# Side-chain replacements in a minibinder against an RNA polymerase sigma factor

The starting design is a helical minibinder of 69 residues, modeled with its second and third helices lying against an RNA polymerase sigma factor from Pseudomonadota. The structures described here are computed, and every statement about binding is a prediction drawn from those models, with no measurement behind it.

Target sequence: MFTGDRARFSEWVRLHQSFLYRAAWALSGERSAAQDLVQETFALAWRARRQLRDGVAVQAWLYQILRREAMRVWRERQPWDAWDDAHCEGVAGGFNQVDLRIDLLNALQALNPLHREILVPFYLADMNYEQLALALDIPLGTVMSRLSRARRALRQLLEEEGS

Starting design: SRAVRARIRRLLEEAKGIEDPDEFLAVMAEILEIALNSGNPDILRWALIKMANSGDAHDRAYKRRLRNQ

This is the structural model for those sequences.
Amino acid sequence: MFTGDRARFSEWVRLHQSFLYRAAWALSGERSAAQDLVQETFALAWRARRQLRDGVAVQAWLYQILRREAMRVWRERQPWDAWDDAHCEGVAGGFNQVDLRIDLLNALQALNPLHREILVPFYLADMNYEQLALALDIPLGTVMSRLSRARRALRQLLEEEGS
Amino acid sequence: SRAVRARIRRLLEEAKGIEDPDEFLAVMAEILEIALNSGNPDILRWALIKMANSGDAHDRAYKRRLRNQ
């Protein structure tokens, strides 16, 4: 009973923390903020662990918690506080670095938060449409329109910086 | 390089016929890894644009299949 819950939760941490860390960094733009988001995500997941009815969707469910926390933190920051290094780091000068994975994450950070929160799991976790609907807590039909707009925004950003 | 772009184009063509969302995403992940490992930022930018176009086509086809069921 108690060992089953802890063992299952320990497995979730082992399997998903690397993804959540990359996702949190893409959402927050700063490593310390990303560390805080991941820690809070697992704390909330522990408290809500019995609400998950289908273990197959664990990664999407964990992302749902993460993105809600990221949006809460973003909404609670004042525009003045938003002038910190995280926003400056999110405006990349293009794809000219040797480590292109950082360039991808920086490009995602330059997007509107609603666009990046759907593209992060799409590109970093290979989530399909149903998994994205769960991860974002929205209807499947809404996923398609949101993803189309988000991909368009990314395409426009990349075309402008490539000129 | 030319060879890297050709490899990515073949995967983009394969993706056009894929109906299964998990299989489609696996091909997109392979394209992304090839582009990231190329070390060439022009290839990564180009690939991301092509993947966005491929994703738009895929979800239009997926929506059509849902309507026809």

In the binder's second helix, Leu25 rests against target Phe122 and Asn128, Glu33 forms a salt bridge with Arg101, and Leu36 meets Leu100 and Arg101. The third helix begins beside target Phe95 and Leu100, passes Leu158, offers Asn53, Asp56 and Asp59 to the target's Arg151 and Arg155, and reaches Met144 through Tyr62 and Lys63. Each round alters the running best, initially this design, and is compared with it.

## Round 1. Asn53Asp

Asn53Asp leaves computed binding about level. In the binder's third helix, the hydrogen bond from Asn53 to target Arg155 becomes a salt bridge. The added charge may earn little because a carboxylate is also costlier to pull out of water. The starting design remains the running best.

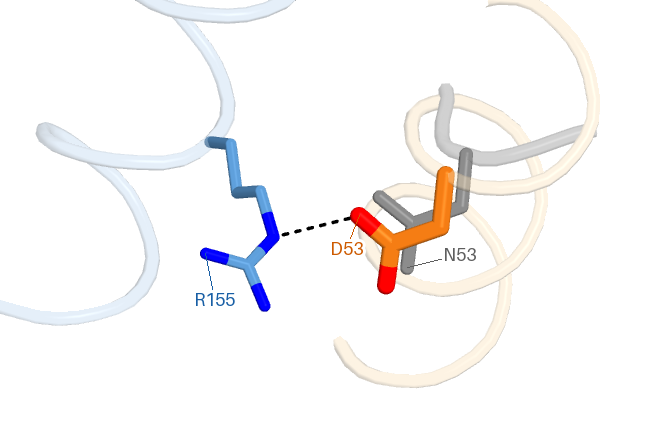
Asn53Asp beside target Arg155, with the old side chain in gray, the new one in orange and the target's residues in blue. Here and below, any dashes link polar atoms that lie close in one sampled model; the description keeps to bonds found in a majority of the models.

## Round 2. Leu44Ala

With Leu44Ala, computed binding hardly moves. Leu44, early in the third helix, touches target Phe95 and Leu100, whereas alanine reaches only Phe95. Binder Arg45 also loses its hydrogen bond to the backbone of target Leu158. Neither lost contact appears essential, but the replacement offers no gain and is set aside.

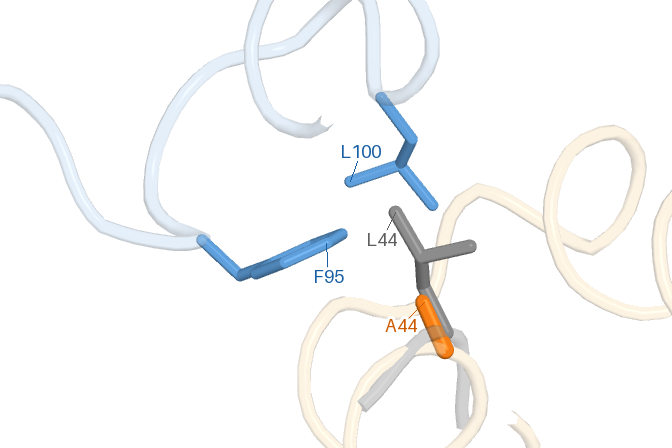
Leu44Ala with target Phe95 and Leu100.

## Round 3. Gly55Glu

Computed binding goes up with Gly55Glu. Glycine at this third-helix position offers only a backbone hydrogen bond to target Arg151. Glutamate lies against Phe122 and Arg151, forms a salt bridge with that arginine and hydrogen-bonds to Tyr123. Elsewhere, binder Ala29 meets target Asp126, while Arg45 loses its bond to the Leu158 backbone.

The gain plausibly comes from filling empty space with a side chain whose stem can lie along an aromatic ring and whose tip complements a positive charge. Glutamate also favors a helix more than glycine does. This design becomes the running best.

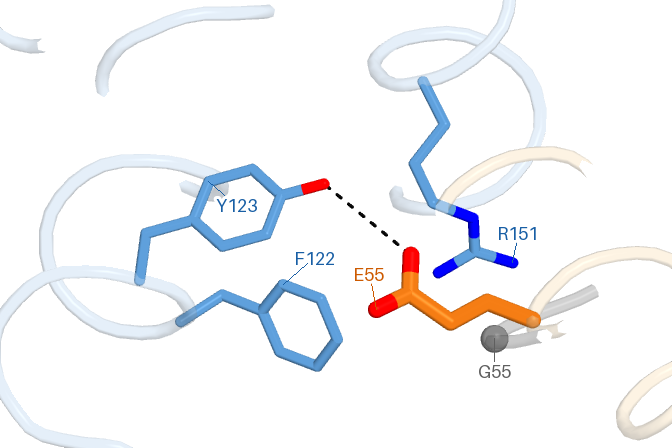
Gly55Glu among target Phe122, Tyr123 and Arg151.

## Round 4. Arg45His

Arg45His sends computed binding sharply down. Both side chains lie against target Leu158 from the binder's third helix, so the contacts do not explain the loss. A short, mostly neutral ring may be a poor substitute for a long, flexible, positive chain near the target's acidic C-terminal end. Arg45 stays.

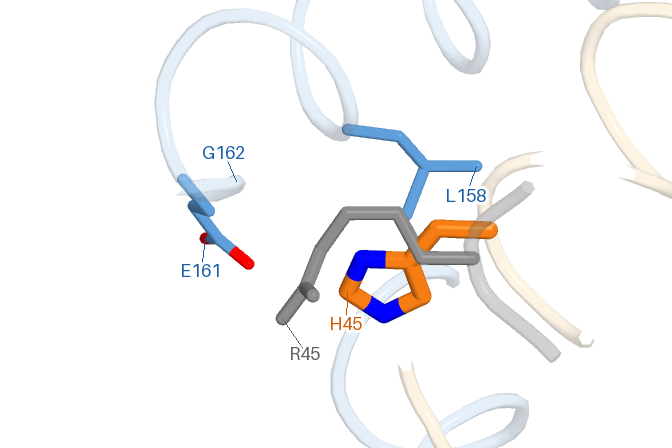
Arg45His near target Leu158, Glu161 and Gly162.

## Round 5. Gly39Tyr and Glu55Trp

When Gly39Tyr and Glu55Trp are made together, computed binding goes down steeply. Gly39, in the loop between the second and third helices, only grazes target Leu100, while Glu55 engages Phe122, Tyr123 and Arg151. The model cannot place the altered binder reliably, so no new contacts can be described. Tryptophan removes the charge that pairs with Arg151, and tyrosine may strain a turn suited to glycine, but their effects cannot be separated. Both are discarded.

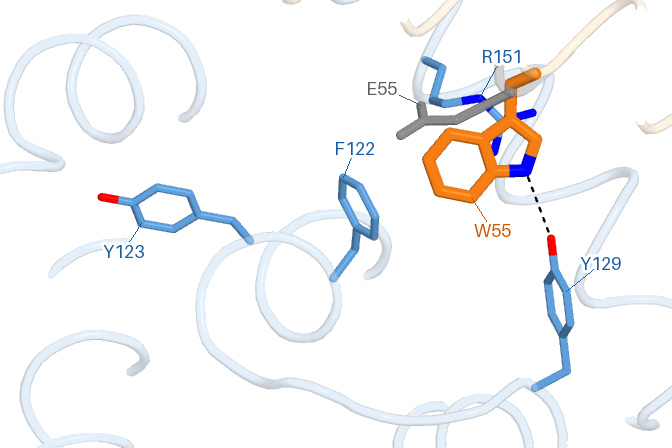
Glu55Trp with target Phe122, Tyr123, Tyr129 and Arg151.

## Round 6. Leu32Arg and Ala52Ile

The pair Leu32Arg and Ala52Ile takes computed binding up. In the second helix, Leu32 simply rests against target Tyr123. Arginine keeps that contact, hydrogen-bonds to the Tyr123 backbone and forms a salt bridge with Asp126. In the third helix, Ala52 touches target Arg151, whereas isoleucine extends to Leu154 and Arg155 as well. Binder Leu25 gains contact with target Tyr129, and Ile49 loses Arg155.

Both replacements look chemically apt: one meets an acidic loop with a positive charge, and the other sets more hydrocarbon against a leucine and the nonpolar stems of neighboring arginines. This round cannot divide the credit. Both join Glu55 in the new running best.

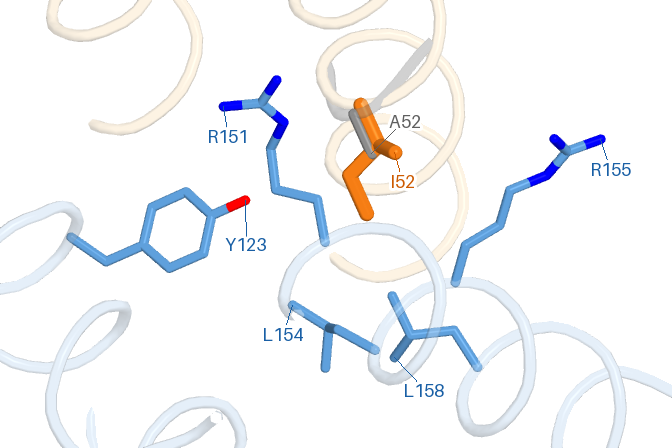
Ala52Ile among target Tyr123, Arg151, Leu154, Arg155 and Leu158.

## Round 7. Ile52Trp

Ile52Trp brings computed binding down by a wide margin. Tryptophan retains the contacts with target Arg151, Leu154 and Arg155, reaches Leu158 and hydrogen-bonds to Tyr123. Binder Pro41 and Leu44 also meet target Phe95, and Asn37 bonds to Arg101. However, binder Leu48 and Ile49 both lose Leu158, and Arg32 loses its bond to the Tyr123 backbone. The large ring seems to win its contacts by displacing its neighbors, so a busier interface need not be a better fit. Ile52 is retained.

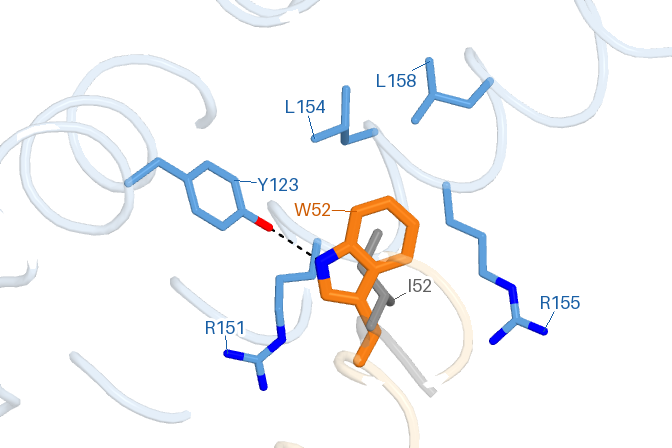
Ile52Trp with target Tyr123, Arg151, Leu154, Arg155 and Leu158.

## Round 8. Asn40Ile and Leu44Gln

Computed binding goes down under the combination of Asn40Ile and Leu44Gln. The binder's loop residue Asn40 skims target Leu100, and isoleucine finds no lasting partner. Leu44 sits against the same leucine, which glutamine only brushes. Farther away, binder Glu55 settles against Tyr123 and Leu25 leaves Tyr129.

Since alanine at position 44 is tolerated in round 2, losing the Leu100 contact is unlikely to be the whole cause. A polar amide may be unwelcome there, or the loop may need Asn40, a residue type that often caps the start of a helix. Neither replacement is kept.

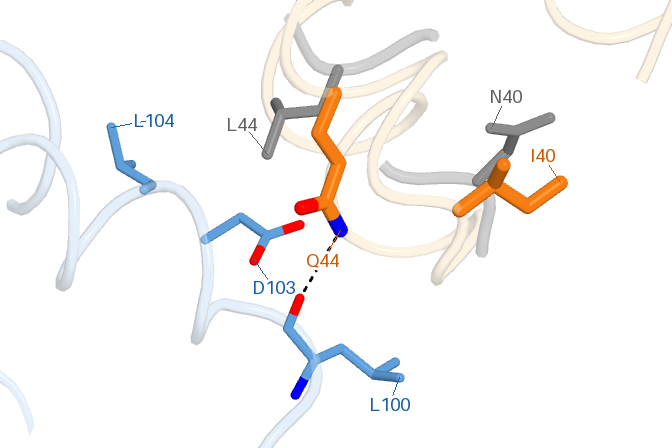
Asn40Ile and Leu44Gln near target Leu100, Asp103 and Leu104.

## Round 9. Pro41Ser

Pro41Ser makes no clear difference to computed binding. Proline at the start of the third helix leans on target Leu100, while serine makes only glancing contact with Leu100 and Asp103. Close packing at this edge of the interface appears dispensable. The running best keeps its proline.

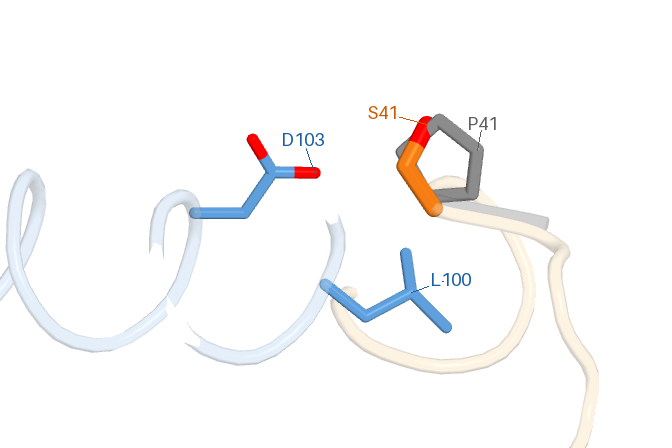
Pro41Ser beside target Leu100 and Asp103.

## Round 10. Ala35Glu and Leu36Trp

Ala35Glu together with Leu36Trp drives computed binding far down. Late in the second helix, Ala35 lightly touches target Leu100, and Leu36 lies against Leu100 and Arg101. Neither new side chain holds a stable contact, and the binder changes position. Its Pro21 and Leu25 come away from target Tyr129, and Arg32 loses the Tyr123 backbone bond. Added bulk, a charge beside a nonpolar patch, or both could account for a disturbance that reaches the far end of the helix. The pair is rejected.

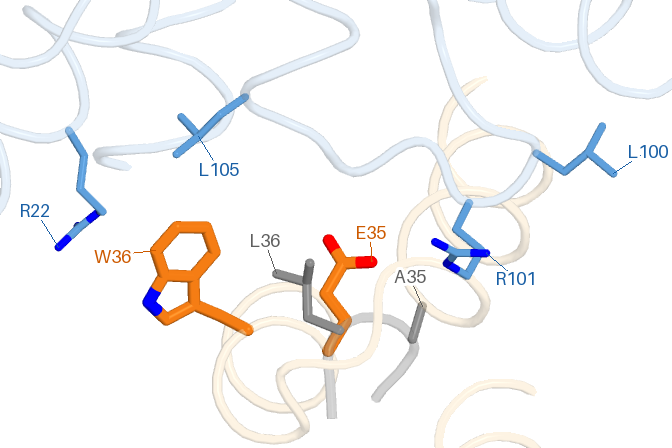
Ala35Glu and Leu36Trp with target Arg22, Leu100, Arg101 and Leu105.

## Round 11. Ile52Gln

After Ile52Gln, computed binding goes down heavily. Glutamine still lies against target Arg151 and Arg155 and adds a hydrogen bond to the Arg151 backbone, but it gives up Leu154. Binder Ile49 trades Leu158 for Arg155, and new contacts from Asn37 to target Arg101 and from Tyr62 to Tyr129 do not compensate. Read alongside the tryptophan result, this suggests a site that prefers a moderately sized, nonpolar side chain to an extra hydrogen bond. Isoleucine remains.

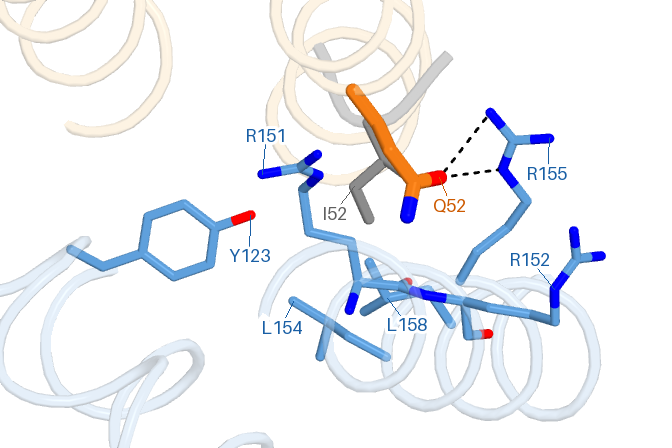
Ile52Gln among target Tyr123, Arg151, Arg152, Leu154, Arg155 and Leu158.

## Round 12. Pro21Val

Computed binding holds roughly steady with Pro21Val. At the start of the second helix, valine rests against target Tyr129 as proline does. A small hydrocarbon surface seems to serve in either form, and the running best is unchanged.

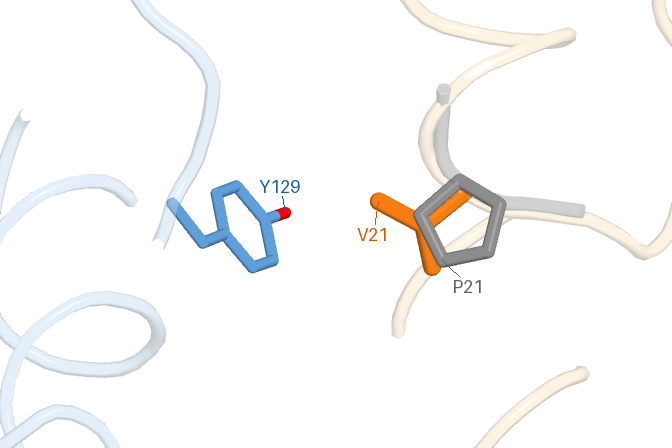
Pro21Val against target Tyr129.

## Round 13. Lys63Gln

Lys63Gln has little effect on computed binding. Late in the third helix, both side chains lie along target Met144. The contact probably relies on their methylene groups, with little need for the lysine's charge. The replacement is not carried forward.

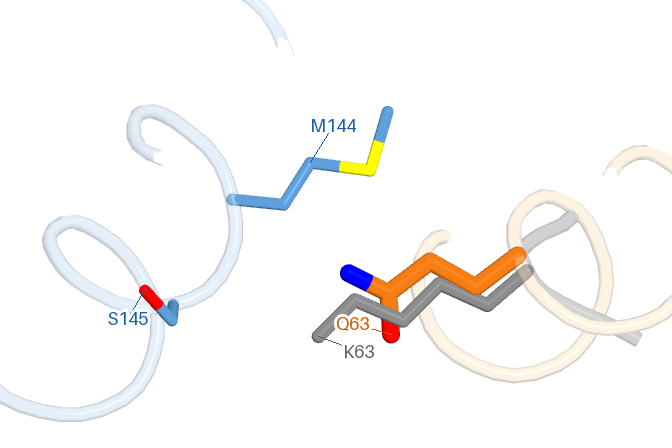
Lys63Gln near target Met144 and Ser145.

## Round 14. Arg45Lys

Arg45Lys keeps computed binding about where it is. Arginine in the running best touches target Leu158 and Gly162. Lysine retains Leu158 and hydrogen-bonds to its backbone, though it no longer meets Gly162. The contrast with histidine supports the inference that length and positive charge matter here more than the particular end group. With nothing gained, Arg45 stays.

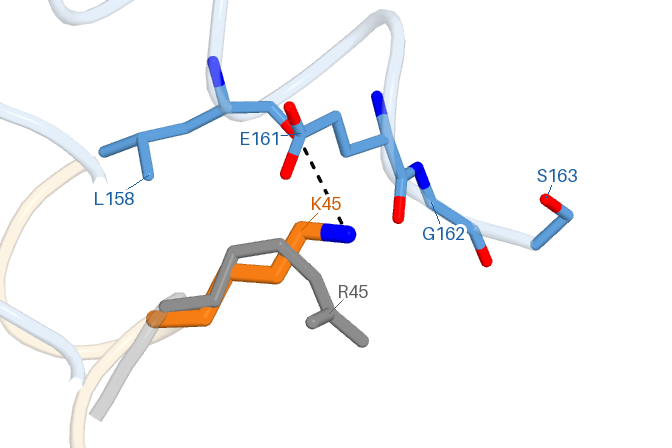
Arg45Lys with target Leu158, Glu161, Gly162 and Ser163.

## Round 15. Arg32Phe

Computed binding goes down with Arg32Phe. Phenylalanine nestles against target Leu104, Tyr123 and Leu124, while binder Pro41 and Leu44 gain Phe95 and Leu48 gains Tyr123. It cannot, however, reproduce arginine's salt bridge with Asp126 or its hydrogen bond to the Tyr123 backbone. Those polar interactions appear to be worth more than the added nonpolar contact, and Arg32 is kept.

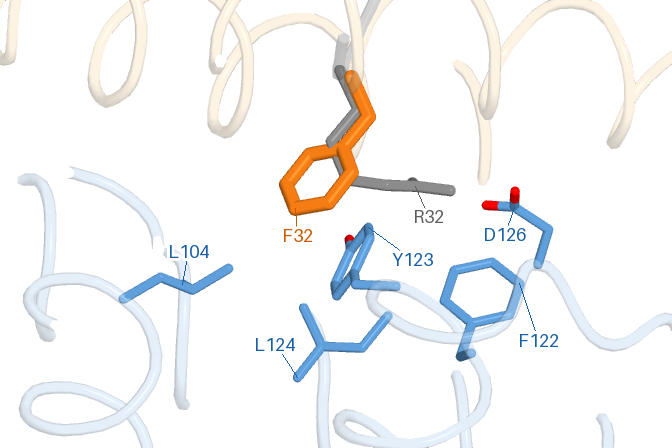
Arg32Phe among target Leu104, Phe122, Tyr123, Leu124 and Asp126.

## Round 16. Glu33Gly and Arg45Glu

Making Glu33Gly and Arg45Glu at once moves computed binding down. Glycine in the second helix forfeits the salt bridge with target Arg101 and only just reaches Asp126. The binder shifts, and position 45 leaves Leu158 and Gly162 for Arg101 and Leu104. There the new glutamate pairs with Arg101 but sits close to the like-charged Asp103.

Binder Arg32 picks up target Phe122 and Leu36 meets Leu124, while Pro21 loses Tyr129 and Leu25 loses Phe122 and Asn128. The rearranged charges may favor this different seating, although neither replacement can be blamed alone. Both are dropped.

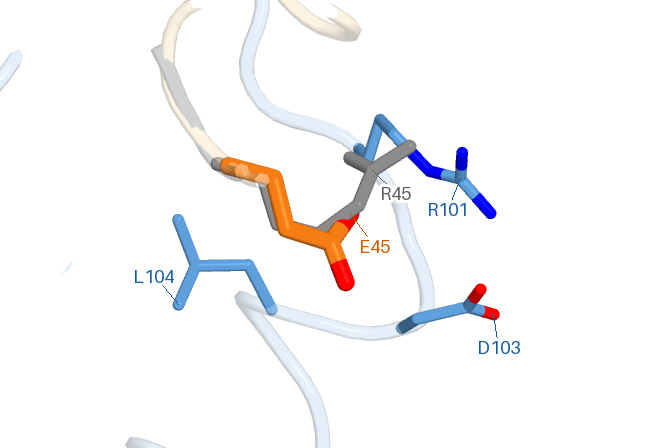
Arg45Glu with target Arg101, Asp103 and Leu104, the old binder being laid onto the new pose.

## Round 17. Asn53Asp

Asn53Asp, now made in the running best from round 6, again leaves computed binding essentially unchanged. The hydrogen bond to target Arg155 becomes a salt bridge, binder Ile49 regains Arg155, and Asn37 bonds to Arg101. In both backgrounds, a neutral or an acidic partner seems to suit Arg155 about equally. Asn53 is retained.

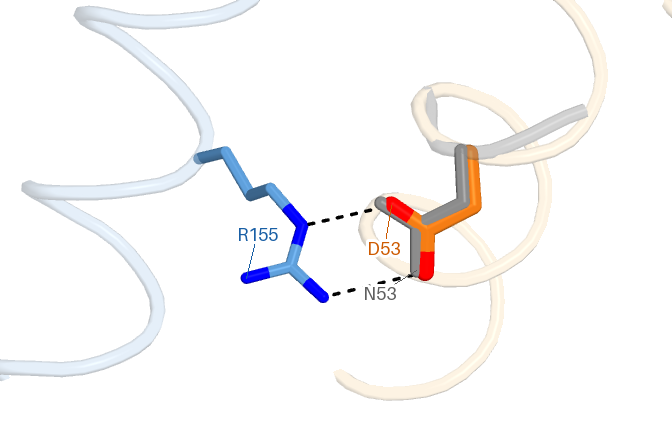
Asn53Asp beside target Arg155.

## The best design and what the target asks of a binder

The best design overall comes from round 6 and carries Leu32Arg, Ala52Ile and Gly55Glu. Its computed binding is far above that of the start, and its interface is modeled with confidence.

Final design: SRAVRARIRRLLEEAKGIEDPDEFLAVMAEIREIALNSGNPDILRWALIKMINSEDAHDRAYKRRLRNQ

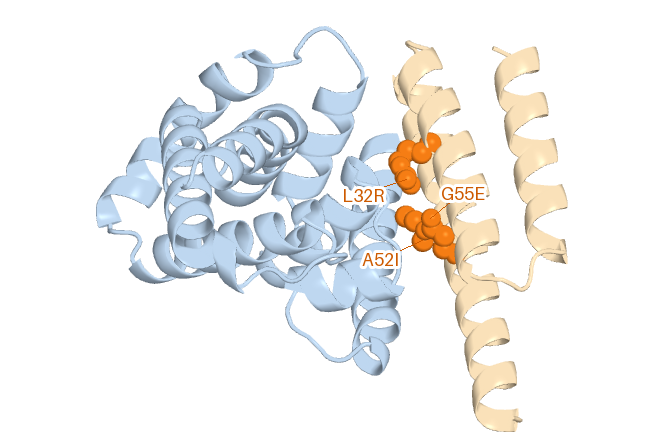
The whole final complex, with the target in pale blue, the binder in pale orange and the side chains that differ from the start as orange spheres.

The predictions favor a binder that combines a snug nonpolar fit with well-placed charges. Position 52 calls for a medium-sized hydrophobic side chain such as isoleucine against target Arg151, Leu154 and Arg155, flanked by binder Leu48 and Ile49 on Leu158. Position 55 favors glutamate, which lies against target Phe122 and joins binder Asp56 and Asp59 around Arg151. Position 32 favors arginine, reaching target Asp126 and the Tyr123 backbone, and position 45 a long, positive side chain near Leu158. Binder Leu36 and Glu33, by target Leu100 and Arg101, are prudent to keep, although each is replaced only as part of a pair.

The models are more forgiving at binder positions 21, 41, 53 and 63, and accept alanine at 44. They disfavor tryptophan or glutamine at 52, histidine at 45 and phenylalanine at 32. Paired replacements also counsel caution, less conclusively, about bulky rings at 36, 39 and 55, added charge at 35, isoleucine at 40 with glutamine at 44, and charge reversal at 45. Throughout, the predictions favor side chains that complement the target while leaving neighboring contacts in place.